# Substitutions in a minibinder against PurQ

The target was phosphoribosylformylglycinamidine synthase subunit PurQ.

Target sequence: MSQPVKVLVLRTAGTNCDQETVFAFHKLGAQVDLVHINRLFKKEVALSDYHILAIPGGFSYGDDIEAGRILGNELRIRLGKDIAQFIKDRKLIIGICNGFQILAKAGILPGSLNAEAESSFDQTVTLMNNDSGKFEDRWIHLKVERNDSPWTKGLREIIYLPVAHGEGKFVPQNEEILKKLKNNKQIAFRYSQSSGNSPRYPDNPNGSWEHIAGITDKTGRVLGLMPHPERHFLFIQHPSWTRQPKNGEFGDGAKIFENGIRYVKEKLL

Starting minibinder, 68 residues: MSLRQIRRQFQAVMEMFDKFLKDFAESDGSERELDELKEDFQFIMRMHRNAMKKLREAIENGDLDDFR

Predicted starting complex, target first:
Amino acid sequence: MSQPVKVLVLRTAGTNCDQETVFAFHKLGAQVDLVHINRLFKKEVALSDYHILAIPGGFSYGDDIEAGRILGNELRIRLGKDIAQFIKDRKLIIGICNGFQILAKAGILPGSLNAEAESSFDQTVTLMNNDSGKFEDRWIHLKVERNDSPWTKGLREIIYLPVAHGEGKFVPQNEEILKKLKNNKQIAFRYSQSSGNSPRYPDNPNGSWEHIAGITDKTGRVLGLMPHPERHFLFIQHPSWTRQPKNGEFGDGAKIFENGIRYVKEKLL
Amino acid sequence: MSLRQIRRQFQAVMEMFDKFLKDFAESDGSERELDELKEDFQFIMRMHRNAMKKLREAIENGDLDDFR
């Protein structure tokens, strides 16, 4: 009998994003635990027991840690070695929306930009307030720039996902960081028009530099993105689903989760 | 690096300082939150120093026509 794919989803405050992320992995046959980060800090749960770490959106700066708020510097300081080992063990990490913000703050994304992997994390990118000054709640097109990561294999060239954020503007610390991201092929998704052409607001909803909507680390196994694949997991979540030809049960976000599970089954189990 | 790109970097630095001040005002004062704010400030200062370096290089190279 095959071992189950084990997913740890970190509990987050303020939204149902953590439950939607649990649903996505569970629907695809994974064993999913929804875990408050304090249980990892207190070693009541061991990250090493899992194959996938998922950090959903749903907390804001200043919220009570008892509600599941996660700070990027705490994650780095208290779990950095465990996370570095998790990545070294060829396991998968995904951060969605606020989860991407946390991974960026911790320096886990984009990770080391050198040719060699390093055990320490330094912050080199940030997610800033949207250029509009508004919370952006809309559906956008993404051009898939990297199709060889464990997360992105076989995605359509253009996918359609919702965003819901006030701080989604991707900004590298400097131009050298941006250059290294391009050279290392760590840009996974860019905001685009439906055609794949270069977007303007609102197709780039936040002003992200070079329209970057999601990145990987050098391994491709750590993915962060601002759009919500868990909210276009089912076809019926599409805002115009009654006007779309039904091509199956699943929406554009489902393949990302399926790819993660498939990778674990094929490469780790 | 063009002067327009340097100007964009300074604008980003100023926007991050504005956010930093709001976050500081809204902080619960706990050590965990103050440590996060300190690292935010350090990131902003690194970005500012890089922007200043690029401006100084542009001045030294005589690339100031856009300011005249």

All structures and binding effects described here, however plausible, were computed rather than measured.

## Step 1: E39->S

E39->S, in the binder's second helix, gave a better predicted binder. The glutamate had formed a salt bridge with target R76, whereas the shorter serine rested against target N73. Nearby, binder R32 and E36 gained hydrogen bonds to the backbone of target R69 and E74, respectively. Binder M47 also met target V171, though E36 stopped packing against target K105. The smaller side chain may have let the helix settle more favorably. S39 was carried forward.

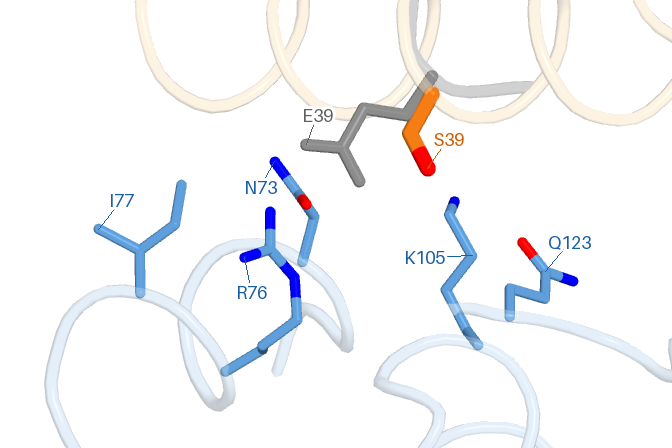
E39->S, with the old side chain in gray, the new one in orange, and target N73, R76, I77, K105 and Q123 in blue. Here and below, any dashes link polar atoms that lie close in one sampled model; some don't hold up in repeat predictions, and the text doesn't count them.

## Step 2: A12->S + E33->Y + D35->R

With A12->S + E33->Y + D35->R, computed binding went down sharply. In the first helix, serine lay against target M128 as alanine had. In the second, tyrosine gave up the salt bridge from E33 to target R69 and only grazed that residue and L71. The new arginine merely brushed target N73 and I77, and binder S39 lost contact with N73. The missing salt bridge was a plausible cause, but no substitution was tested alone, and all three were dropped.

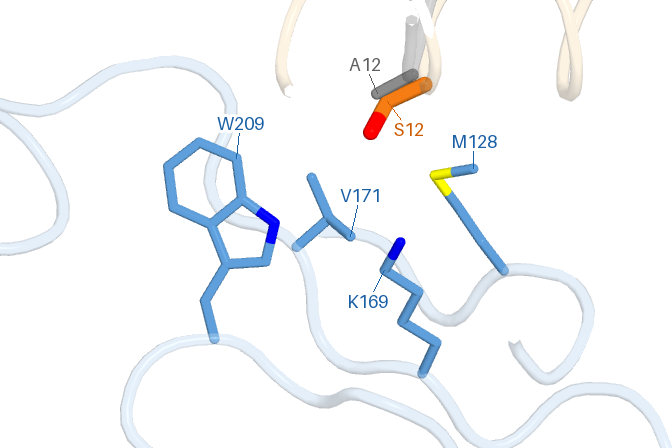
A12->S, shown with target M128, K169, V171 and W209.

## Step 3: K19->Q

K19->Q, in the first helix, ranked about level with the best design so far. A salt bridge to target E167 gave way to a hydrogen bond with target N129. Binder E36 also shifted, regaining its packing against target K105 while losing that against N73 and its bond to the E74 backbone. One polar contact seemed to compensate for another, and K19 stayed.

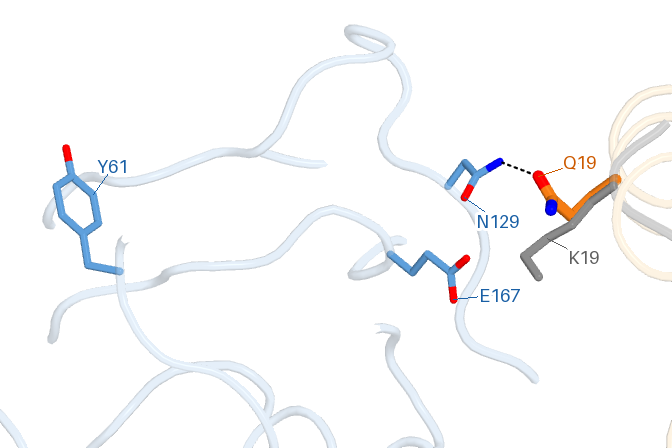
K19->Q beside target Y61, N129 and E167.

## Step 4: R8->Q

The first-helix substitution R8->Q scored below the best design so far. Arginine had lain against target W209, which glutamine hardly reached. A tryptophan ring offers a broad surface for a long side chain, and the shorter, polar glutamine probably covered too little of it. R8 was retained.

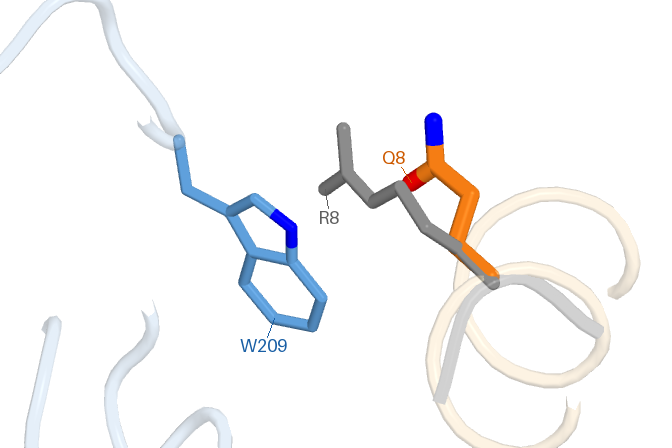
R8->Q and target W209.

## Step 5: R46->S

R46->S left computed binding essentially unchanged. From the second helix, arginine had hydrogen-bonded to the backbone of target Q123 and leaned on Q173. Serine lost the former contact but kept the latter and added a hydrogen bond to Q173. Elsewhere, binder R8 bonded to the backbone of target G207, and binder S39 parted from target N73. The long, charged side chain appeared dispensable here, but serine brought no advantage and was not adopted.

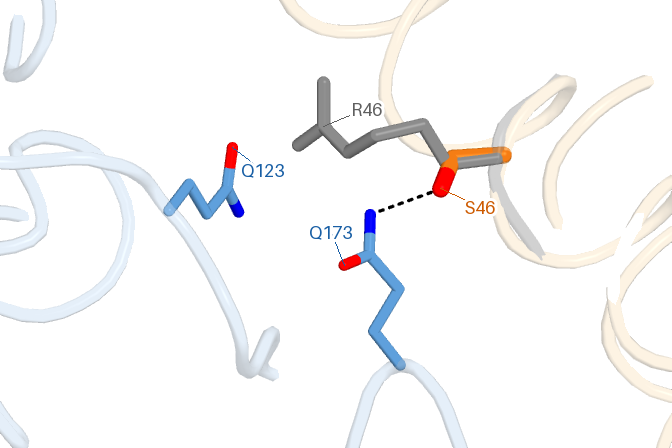
R46->S with target Q123 and Q173.

## Step 6: E15->R

Reversing a first-helix charge with E15->R made no appreciable difference to the ranking. Arginine preserved the packing against target M128 and added a salt bridge to D131 and hydrogen bonds to the backbone of N129 and N130. It also brought a positive charge close to target K169. That repulsion, or the cost of removing water from the polar groups, may have cancelled the gains. E15 remained.

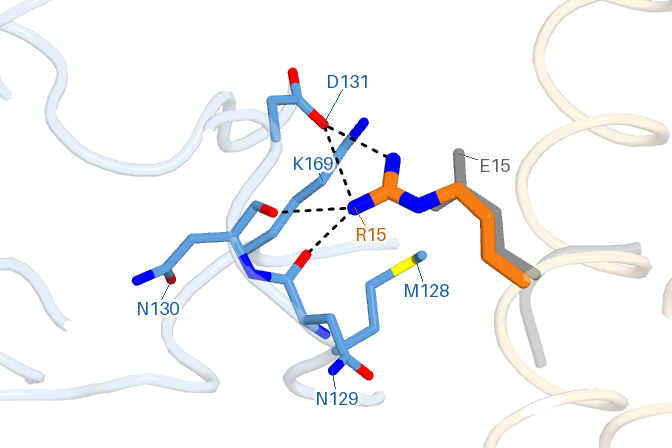
E15->R among target M128, N129, N130, D131 and K169.

## Step 7: N50->D

Computed binding went up with N50->D, in the second helix. Asparagine had simply rested against target N174; aspartate held that contact and formed hydrogen bonds with both Q173 and N174. A carboxylate of nearly the same size is a good acceptor for these amide side chains. This probably outweighed the packing lost between binder Q9 and target W209, and between binder M47 and target V171. D50 joined S39 in the best design so far.

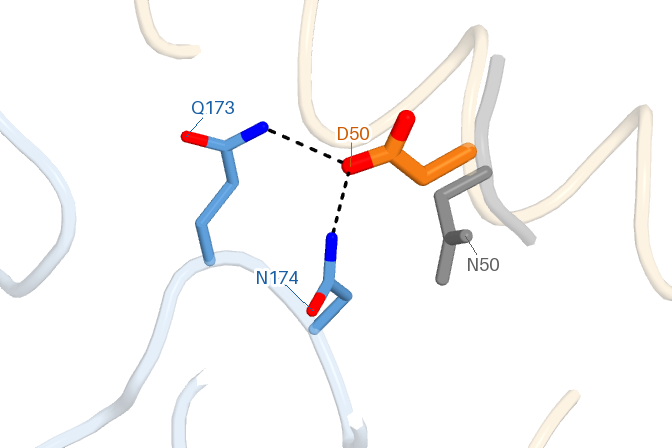
N50->D next to target Q173 and N174.

## Step 8: R8->M

R8->M scored on a par with the best design so far. Methionine packed against target W209, as arginine had. Together with the poorer result for glutamine, this suggested that the position needed a side chain able to cover the ring more than it needed a positive charge. The design kept R8.

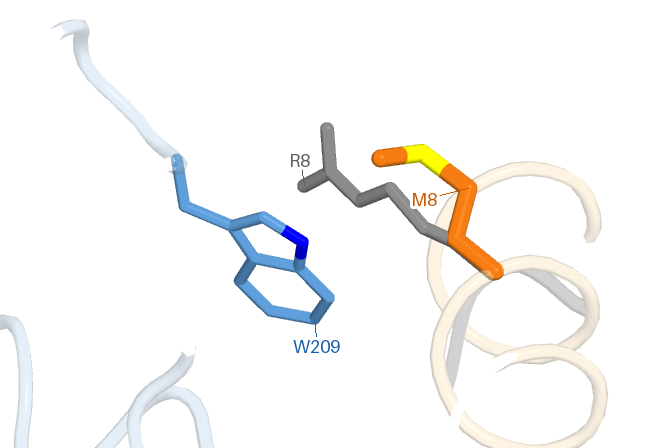
R8->M alongside target W209.

## Step 9: R46->K

After R46->K, the ranking was much the same. Lysine maintained the hydrogen bond to the backbone of target Q123, added a salt bridge with D122 and lay against Q173. Salt bridges made by flexible side chains often yield little because water competes for both partners, which may have applied here. As with serine, the position proved tolerant, and R46 stayed.

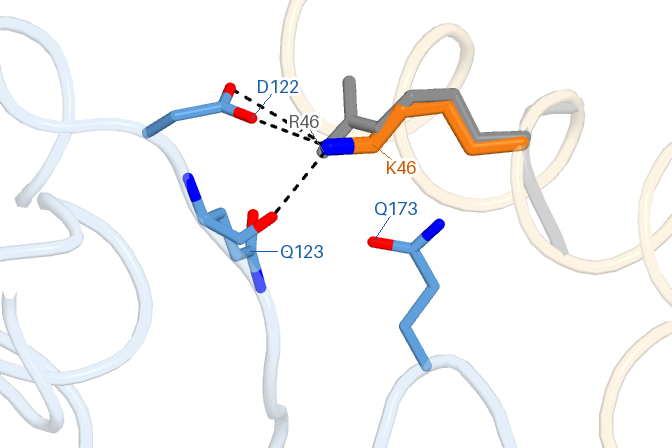
R46->K with target D122, Q123 and Q173.

## Step 10: K19->G + E36->Q + M47->R

K19->G + E36->Q + M47->R produced a far poorer predicted binder. The variant could not be placed reliably on the target, so its contacts were unknown. Beforehand, binder K19 had paired with target E167, and binder M47 had touched target Q173. Binder E36, in the second helix, had formed a salt bridge with target K105 and hydrogen bonds to the backbone of N73 and E74.

Neutralizing E36 could have weakened that network, glycine could have destabilized the first helix, and arginine might have fitted badly at position 47. These effects could not be separated, and the set was discarded.

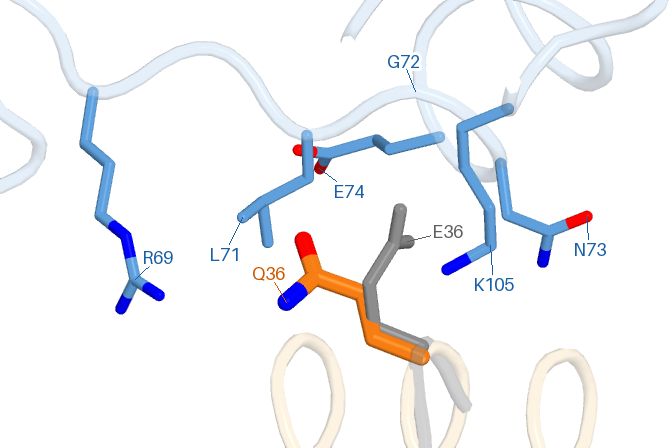
E36->Q, with the variant laid onto the earlier design's pose, near target R69, L71, G72, N73, E74 and K105.

## Step 11: A12->V + R32->Q + R46->A

The combination A12->V + R32->Q + R46->A ranked much lower than the best design so far. Binder R32, in the second helix, had made a salt bridge with target E74, a hydrogen bond to the R69 backbone and a contact with L71. Glutamine only rested against E74. Valine still met target M128, while alanine at position 46 traded the bond to target Q123 for packing against Q173.

Binder Q9, E15 and S39 also lost contacts with target Q173, M128 and N73, respectively, although binder M47 reached target W209. Since position 46 had tolerated serine, the loss of R32 or the branched valine seemed the likelier cause, but neither was isolated. None of the three was kept.

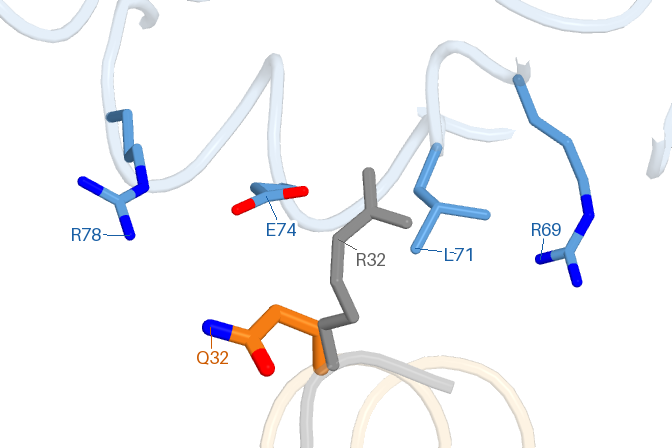
R32->Q, shown with target R69, L71, E74 and R78.

## Step 12: E36->R

E36->R sent computed binding steeply down. The salt bridge to target K105 and the hydrogen bonds to the N73 and E74 backbone disappeared. Arginine instead lay against target I70 and R69, close to the latter's positive charge. Its neighbors were affected too: binder R32 lost its hold on the target's R69 backbone and L71, and binder E33 lost its salt bridge to R69. Binder K19 gained a salt bridge with target E66, but like charges met between binder K19 and target R69, and between binder D23 and target E66.

The glutamate apparently organized this whole patch, since a carboxylate can both pair with lysine and accept backbone hydrogen bonds. E36 was retained.

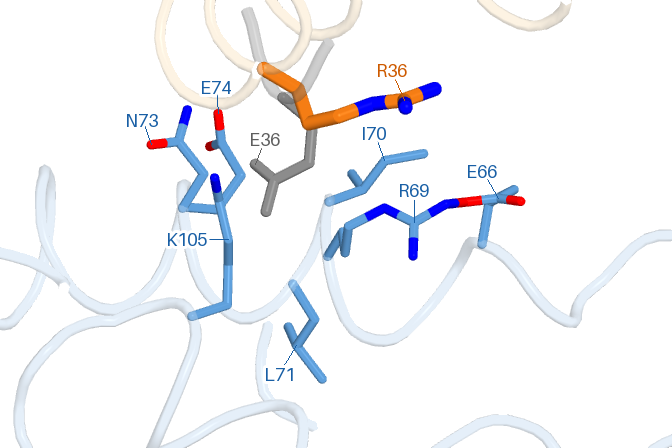
E36->R amid target E66, R69, I70, L71, N73, E74 and K105.

## Step 13: K19->R

With K19->R, the design scored about the same as the best so far. Arginine kept the salt bridge to target E167 and added the hydrogen bond to N129 seen with glutamine. Either contact, or both together, gave a similar result, suggesting that several long polar side chains served equally well. K19 was left in place.

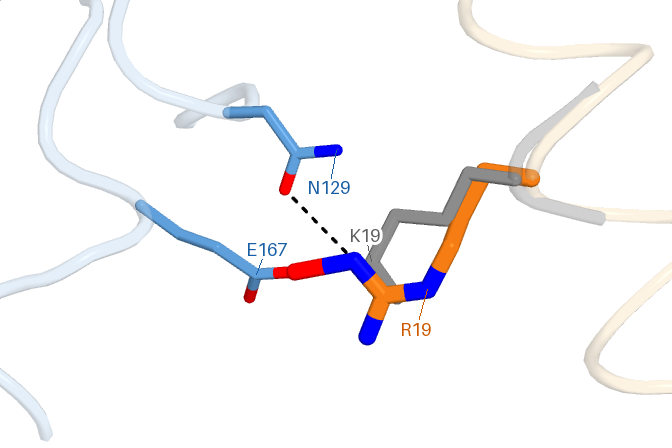
K19->R beside target N129 and E167.

## Step 14: A12->M

A12->M made the design a poorer predicted binder. Alanine had contacted only target M128, whereas methionine also reached V171 and W209. Binder R32 gained packing against target E74, but binder Q9 lost its hydrogen bond to the backbone of target Q173. That bond had also vanished in the variant containing V12, so extra bulk here may have nudged the first helix out of position despite the hydrophobic surroundings. A12 stayed.

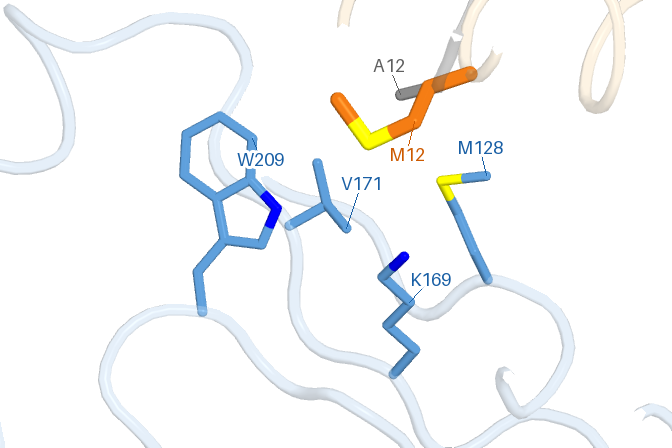
A12->M with target M128, K169, V171 and W209.

## Step 15: F43->S

F43->S scored far below the best design so far. From the second helix, the phenylalanine ring had spread across target Q123, T124, V125, T126 and Q173. With serine, no dependable arrangement of the complex emerged. A small hydroxyl side chain cannot supply the same nonpolar surface, and the size of the effect pointed to F43 as an anchor. The substitution was rejected.

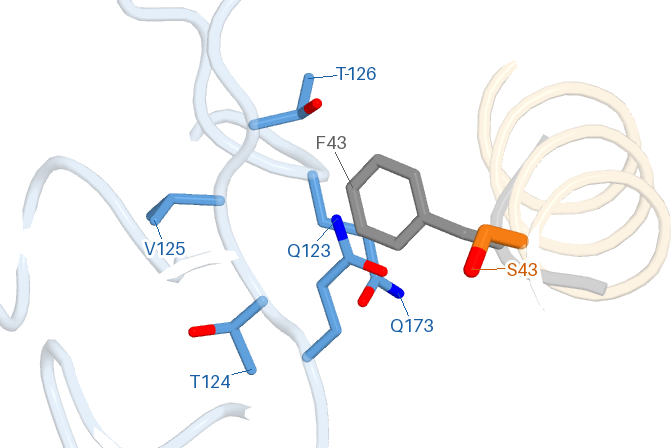
F43->S, with the variant superimposed on the earlier design's pose, beside target Q123, T124, V125, T126 and Q173.

## Step 16: D50->Q

Computed binding went down with D50->Q. Glutamine touched target Q173 and N174 and still hydrogen-bonded to N174, but the bond to Q173 was gone. Both neutral amides had now ranked lower than aspartate, which suggested that a short, negatively charged acceptor suited this pair of target residues. D50 was kept.

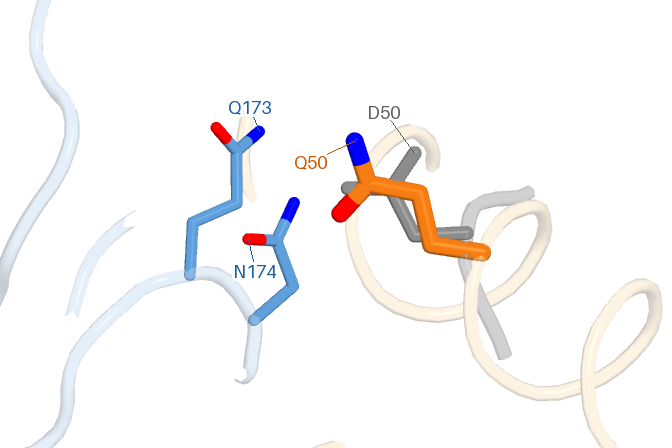
D50->Q next to target Q173 and N174.

## Step 17: M16->A + D35->S + M52->V

M16->A + D35->S + M52->V ranked higher than the best design so far. In the first helix, alanine gave up most of the contact that methionine had made with target M128. In the second, serine hydrogen-bonded to target N73, which aspartate had only skimmed. Position 52 had no consistent contact with the target before or after.

Binder Q5 gained packing against target E175, and binder R8 formed a salt bridge with it. Binder E15 left target M128 and came close to the like charge of D131. The new bond to N73 or a repositioned first helix could have explained the gain, but no single substitution could be credited. All three were carried forward.

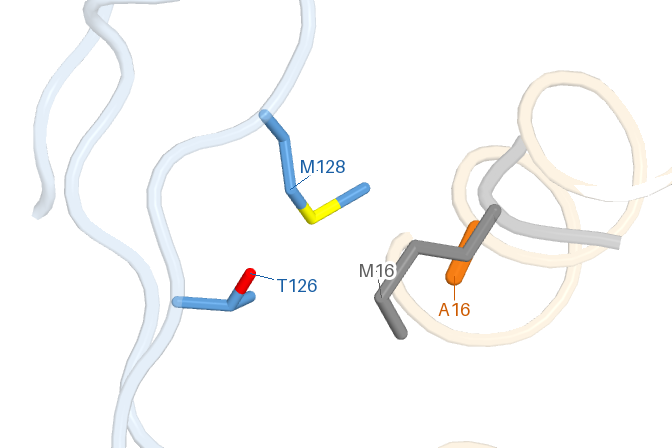
M16->A, shown with target T126 and M128.

## The resulting design: M16->A + D35->S + E39->S + N50->D + M52->V

The design from step 17 was the best overall and a far better predicted binder than the starting sequence. Its interface was modelled with confidence.

Final sequence: MSLRQIRRQFQAVMEAFDKFLKDFAESDGSERELSELKSDFQFIMRMHRDAVKKLREAIENGDLDDFR

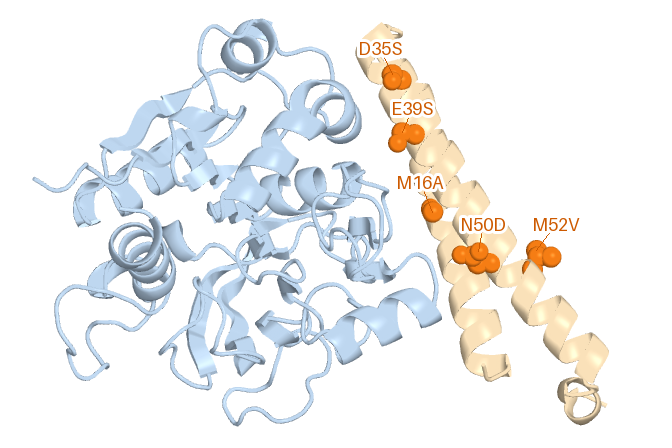
The whole final complex, with the target in pale blue, the binder in pale orange and the side chains that differ from the start as orange spheres.

## What the predictions favored against PurQ

The clearest preferences were for a large aromatic side chain at binder position 43, covering target Q123 to T126 and Q173, and for glutamate at position 36, engaging target K105 and the backbone from G72 to E74. Binder R32, E33 and D40 added salt bridges to target E74, R69 and K105, respectively, although their individual contributions were not established.

Around these anchors, the predictions favored short polar side chains: serine at binder position 39 beside target N73, and aspartate at 50 facing target Q173 and N174. Binder A16, S35 and V52 were supported only as a group. On the first helix, position 8 did best with arginine or methionine against target W209, and position 12 with alanine. Binder positions 15, 19 and 46 tolerated the single polar substitutions tried, but extra contacts there brought no predicted gain.

The changes to avoid, by these predictions, were shrinking F43 to serine, reversing the charge of E36, adding bulk at position 12, placing glutamine at 8 and using a neutral amide at 50.